# A nanobody at the helices and loops of a pterin synthase

A tyrosine on a helix, with a proline beside it and a leucine one turn away, was the landmark of this site, offering both a ring to pack against and a hydroxyl for hydrogen bonding. It belonged to the target, 6-carboxy-5,6,7,8-tetrahydropterin synthase from a marine sediment metagenome.

Target sequence: MIITISRSIEIDAGHRVPFHISKCKHLHGHRWKITAFLRAECVVPDDMRAADSGMVLDYGVLKSIMMEHIHDVFDHRMILWAEDPIQCFRDKIYVVTALIPNQPLDEYLEMTEEGLGTSVVVVPMIPTAENLARYWAELIDPYIRAKLAAPARLIGLEVQETPNSTATHWIE

Starting binder, a 114-residue nanobody: QVQLVESGGGLVQAGGSLRLSCAASGSSIKYMIVGWYRQAPGKQRELVAAIPFGDDTVYADSVKGRFTLSRDNAKNTVYLQMNSLKPEDTAVYYCNVKGSGEYWGQGTQVTVSS

All structures and binding effects here were computed, and only experiments could confirm them. Residues were numbered sequentially along each chain, without an antibody scheme.

That tyrosine was target Y143, which met the binder's CDR2 loop. CDR1 reached target A82 and V122, while CDR3 met target R134 and E138. At each step a script edited the best design so far, called the template.

## CDR3 and CDR2 along the helix

Step 1 made G99S and G101K in CDR3. For this variant, the predicted binding affinity declined sharply. Binder G99 had formed a backbone hydrogen bond to target R134, which binder G101 only grazed. The variant had no reliable pose. Serine may have restricted the loop, or lysine may have been repelled by the arginine.

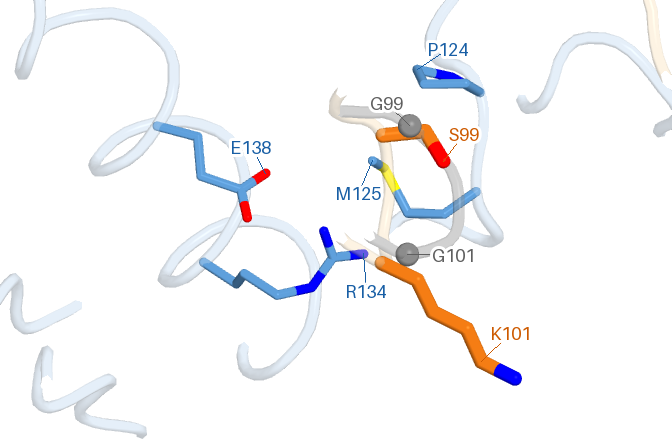
G99S and G101K laid onto the template's pose near target R134 and E138, with old side chains gray, new ones orange and target residues blue. The close-ups each come from a single predicted structure, whose polar contacts are dashed; the text counts only contacts that most of the models share.

Step 2 paired P52F with F53D in CDR2. Should both be made, the prediction ran, recognition of the target would deteriorate severely. The proline had rested on target L139, P142 and Y143, and the phenylalanine on target V73, I100, P101 and L139. No dependable complex emerged, perhaps because the edits brought bulk and charge into a largely nonpolar patch.

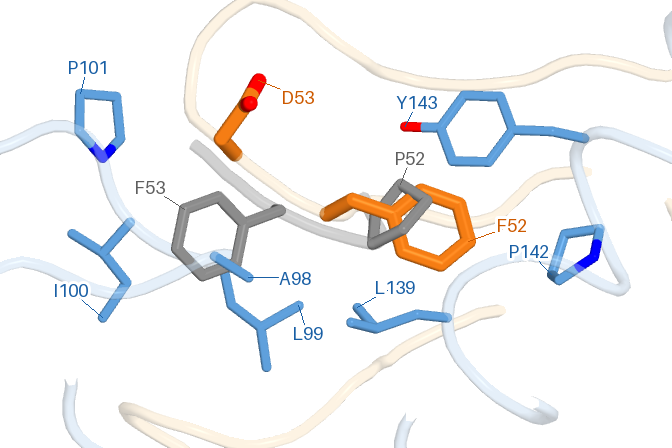
P52F and F53D with target I100, P101, L139, P142 and Y143.

Step 3 combined P52R with G101D, and the modelled interaction with the target suffered badly. A long, charged arginine replaced the compact proline against the helix, while CDR3 gained an acid near target R134. The binder's placement became uncertain, and neither edit could be singled out.

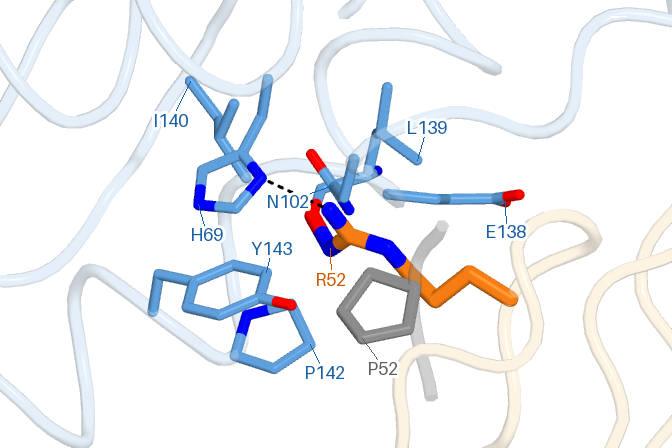
P52R with target E138, L139, P142 and Y143.

In step 4's V58D variant, predicted recognition was much poorer. This CDR2 valine had leaned on target Y143, and with aspartate there the binder found no convincing pose. A carboxylate is costly to strip of water, which probably made it a poor partner for the ring. The starting design remained the template.

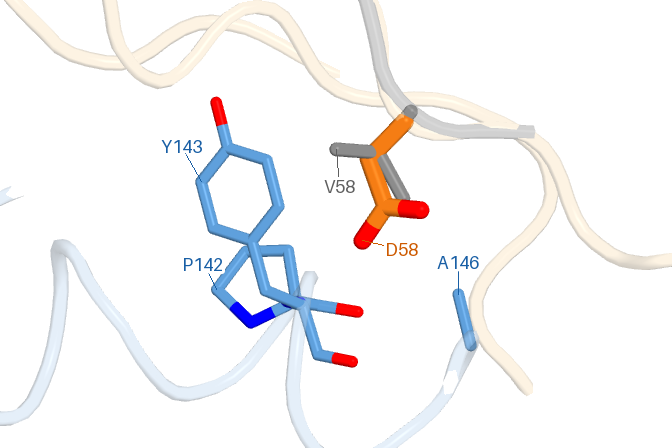
V58D laid onto the template's pose beside target P142, Y143 and A146.

## Charges in CDR1 and CDR3

Step 5 made K30E in CDR1 and E102D in CDR3. For this variant, the predicted affinity improved greatly, and it became the template. Binder K30 had touched target I100, whereas E30 had no lasting partner. Binder E102 had skimmed target E138, and D102 sat close to that like charge.

The whole pose shifted. Binder D55 gained a hydrogen bond to target H69, while binder Y31, I51 and F53 lost their respective contacts with target P124, N102 and V73. The new bond may have helped, but the edited residues' own contacts did not explain the gain, and neither edit could be credited alone.

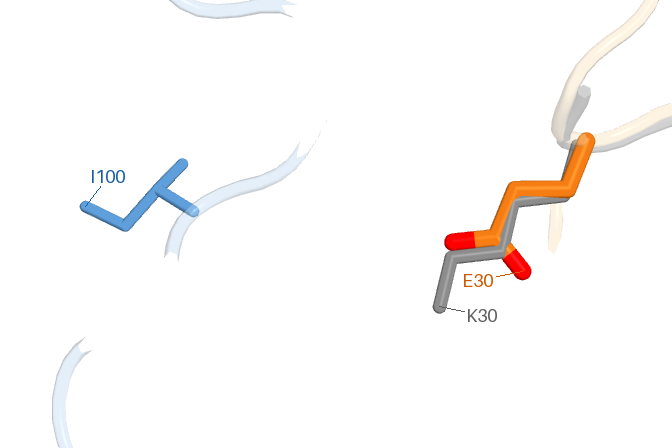
K30E with target I100.

## Rings and glycines in the binding loops

Step 6 introduced Y31W and G99A. With both made, recognition was expected to deteriorate steeply. Binder Y31 in CDR1 had lain against target A82 and V122, and binder G99 had bonded to target R134. The variant could not be placed with confidence. Both edits added volume, so crowding at either spot was plausible.

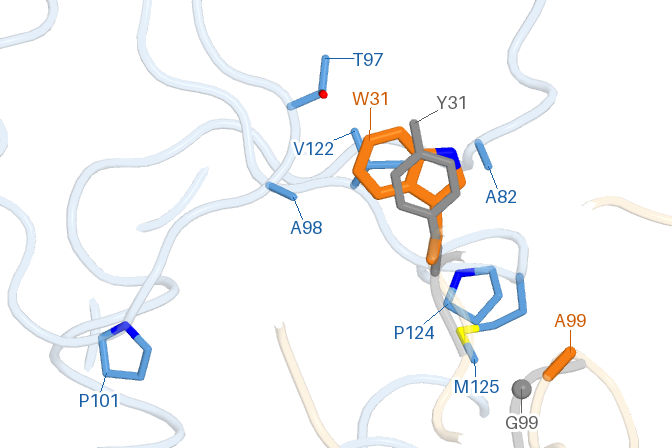
Y31W and G99A with target A82, V122 and P124.

Step 7 made F53I and G54F in CDR2, and the computed interaction suffered heavily. Neither position held a steady contact in this template, and the new isoleucine found none either. Binder F54 reached target V73 and binder D55 settled against target H69, but the binder's framework residue L47 left target R145. Giving up glycine's backbone freedom may have cost more than the added packing returned.

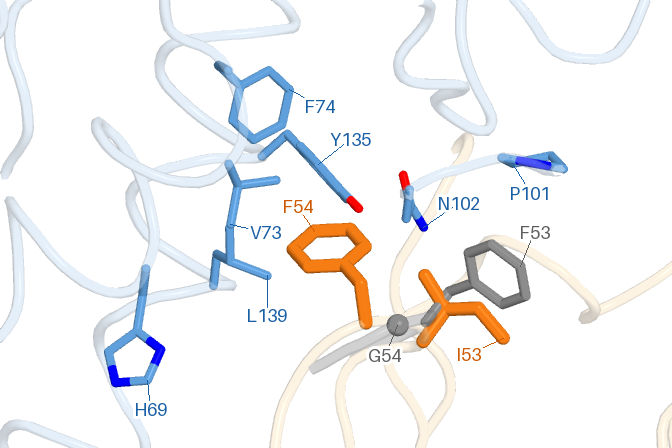
F53I and G54F with target H69, V73 and L139.

In step 8's I33Y variant, predicted recognition was better, and the edit joined the template. The CDR1 isoleucine had touched target Y135, E138 and L139, whereas the tyrosine lay against target P142. Binder P52 also gained contact with that proline, and binder F53 with target P124 and Y135. Binder A50 lost target P142, and binder L47 lost target R145. The larger ring apparently helped by reseating its CDR2 neighbours.

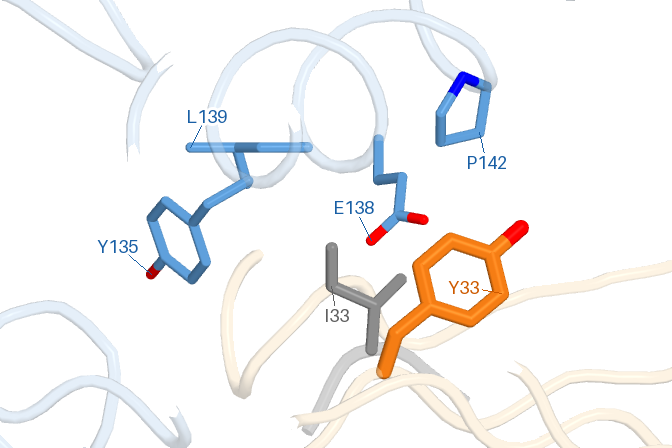
I33Y with target Y135, E138, L139 and P142.

Step 9 brought D55L and G99Y. For this variant, the computed affinity fell a long way. Binder D55 in CDR2 had hydrogen-bonded to target H69 and nestled against both it and target Y143. Leucine's side chain could not supply that bond, and tyrosine may have disturbed the CDR3 backbone at target R134. With no trustworthy pose, both remained guesses.

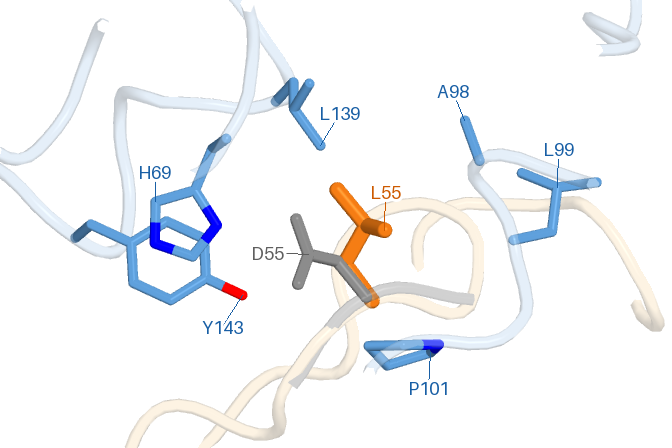
D55L with target H69, L139 and Y143.

Step 10 coupled the reversal Y33I with F53L. Were these made, recognition was predicted to deteriorate. Binder I33 recovered its earlier contacts, but L53 kept only target L139, where phenylalanine had also covered target P124, Y135 and E138. Binder D55 lost target H69 and Y143, although binder A50 regained target P142 and binder D56 gained a hydrogen bond to target Y143. The two rings seemed to fill this surface better than the aliphatic pair.

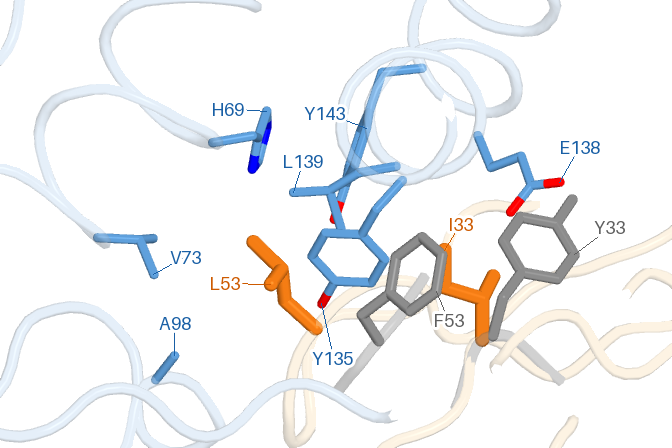
Y33I and F53L near target Y135, E138 and L139, with the old binder laid onto the new pose.

## Hydrogen bonds to target Y143, R134 and R90

Step 11 made D56Q in CDR2. The modelled interaction was essentially unaffected, and the template kept its aspartate. Glutamine removed a like-charge pairing with target E68 and preserved the backbone hydrogen bond to target Y143, while binder D55 picked up target L139. The apparent repulsion had presumably cost little.

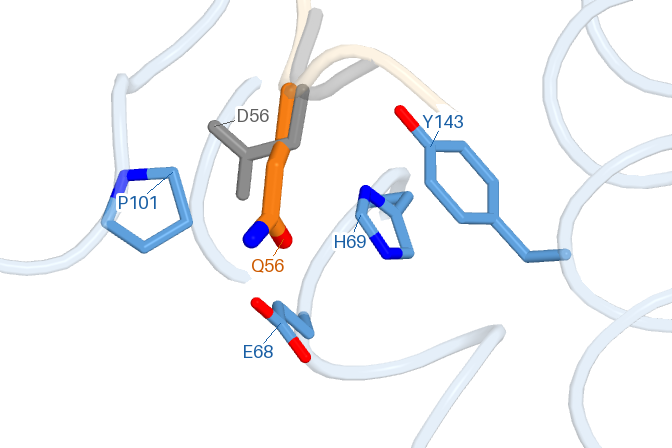
D56Q with target E68, H69 and Y143.

In step 12's G99E variant, predicted recognition was far poorer. The backbone hydrogen bond to target R134 disappeared, and the glutamate only brushed that arginine despite their opposite charges. Binder Y31 also lost target V122, while binder D55 gained target L139. This lone edit suggested that the loop needed glycine's small size or flexibility, consistent with the earlier paired edits at this position.

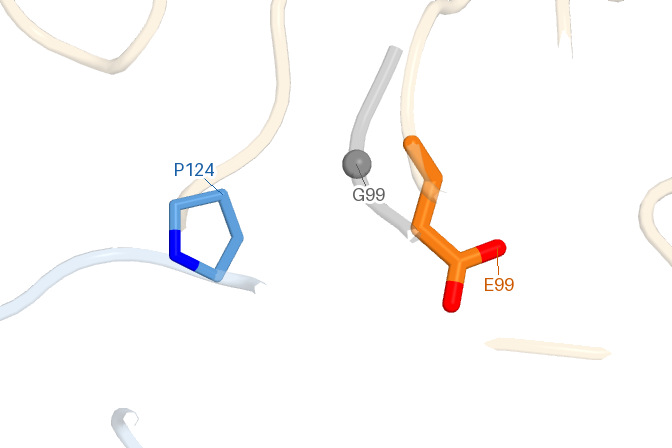
G99E with target P124.

Step 13 joined Y31F to P52K. For this variant, the expected affinity dropped markedly. Binder Y31 had by now added a hydrogen bond with target R90 to its packing, and phenylalanine lacked the hydroxyl to offer. Lysine meanwhile put a charge where proline had fitted against target L139, P142 and Y143. Either change could have explained why no clear binding mode emerged.

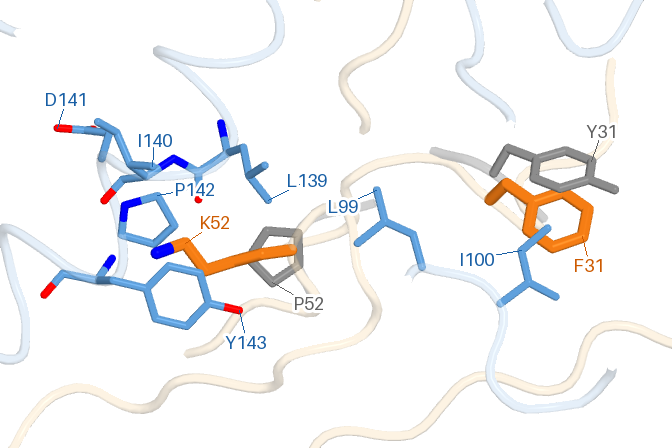
Y31F and P52K laid onto the template's pose, with target I100, L139, P142 and Y143.

Step 14 made Y31R and D56N. With these in place, recognition was forecast to deteriorate greatly. Binder R31 touched target I100, giving up the tyrosine's contacts with target A82, V122 and R90. Binder N56 retained the backbone bond to target Y143, and binder L47 regained target R145. Since a similar amide had been tolerated at binder position 56, the new arginine was the likelier cause, perhaps through repulsion from target R90.

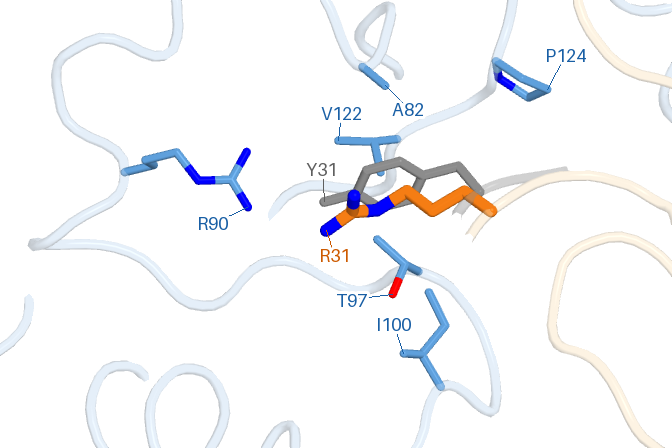
Y31R with target A82, R90, I100 and V122.

## Around target P142 and Y143

Step 15 introduced P52Y and D56Y, and the predicted interaction suffered severely. Both original residues had met target Y143, the proline by packing and the aspartate through its backbone. The variant yielded no credible pose, possibly because two large rings could not fit so close to the helix.

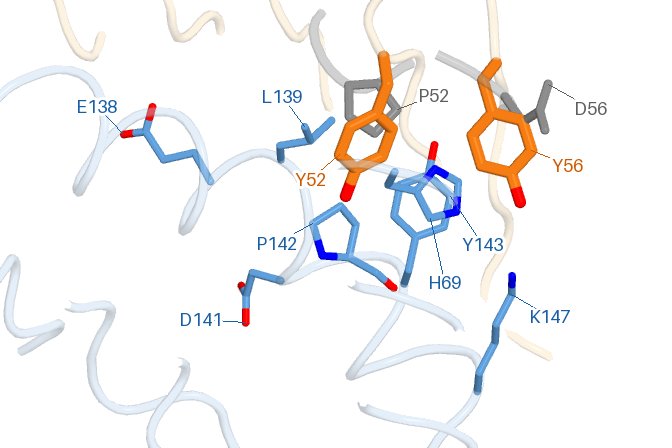
P52Y and D56Y laid onto the template's pose near target L139, P142 and Y143.

In step 16's variant, carrying V58I and G99W, computed recognition was much poorer. The valine had sat against target P142 and Y143, the glycine had bonded to target R134, and the new arrangement was too uncertain to read. Given the other glycine replacements, tryptophan was the stronger suspect, though V58I was never tested alone.

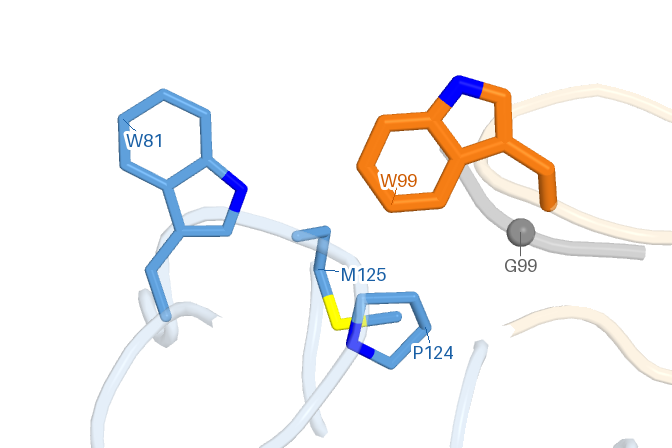
G99W with target W81, P124 and M125.

Step 17 made D56Y by itself. For this variant, the predicted affinity declined steeply. Aspartate had held its backbone bond to target Y143 close to target E68, but tyrosine left the binder without a well-defined position. Because glutamine had removed the same charge harmlessly, the ring's bulk or rigidity was the probable obstacle.

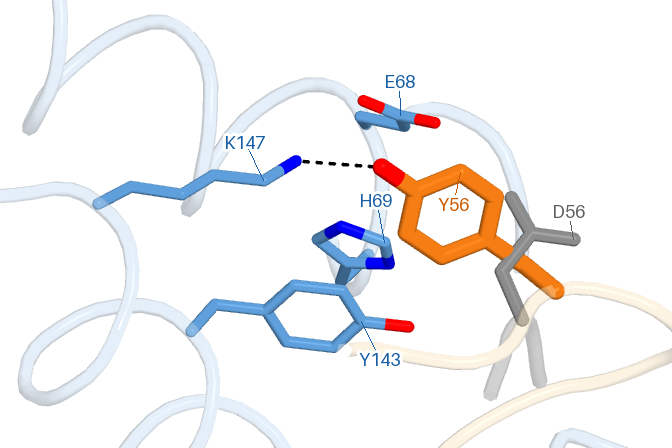
D56Y with target E68, H69, Y143 and K147.

## The interface as a whole

The best design was the template from step 8, carrying K30E, I33Y and E102D. It was predicted to bind far better than the start, with a confidently modelled interface.

Final sequence: QVQLVESGGGLVQAGGSLRLSCAASGSSIEYMYVGWYRQAPGKQRELVAAIPFGDDTVYADSVKGRFTLSRDNAKNTVYLQMNSLKPEDTAVYYCNVKGSGDYWGQGTQVTVSS

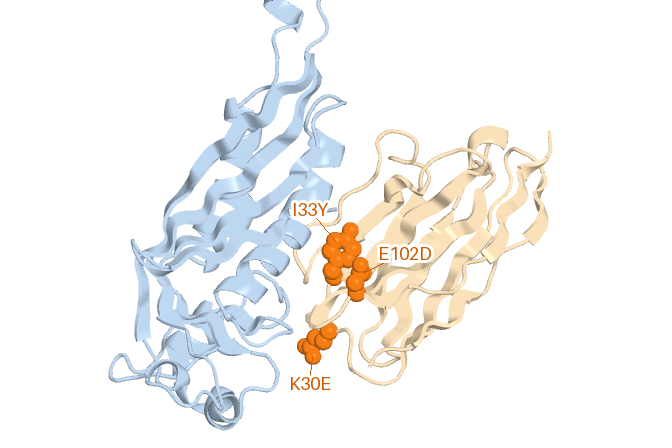
The final complex, with the target pale blue, the binder pale orange and the side chains that differ from the start as orange spheres.

The predictions favored a close, mostly nonpolar fit around target L139, P142 and Y143, supplied by compact binder P52 and V58 and aromatic Y33 and F53. Around that core they favored binder Y31 for packing and a hydrogen bond to target R90, binder D55 for a bond to target H69, and binder G99, whose backbone joined that of S100 in holding target R134. Binder position 56 accepted aspartate or glutamine, while E30 and D102 were supported only as a pair.

The clearest things to avoid in the binder were an acid at 58 or 99 and a large ring at 56. Every variant that replaced binder Y31, P52, F53 or D55 was also predicted to bind less well, although each carried a second edit, leaving those preferences less certain.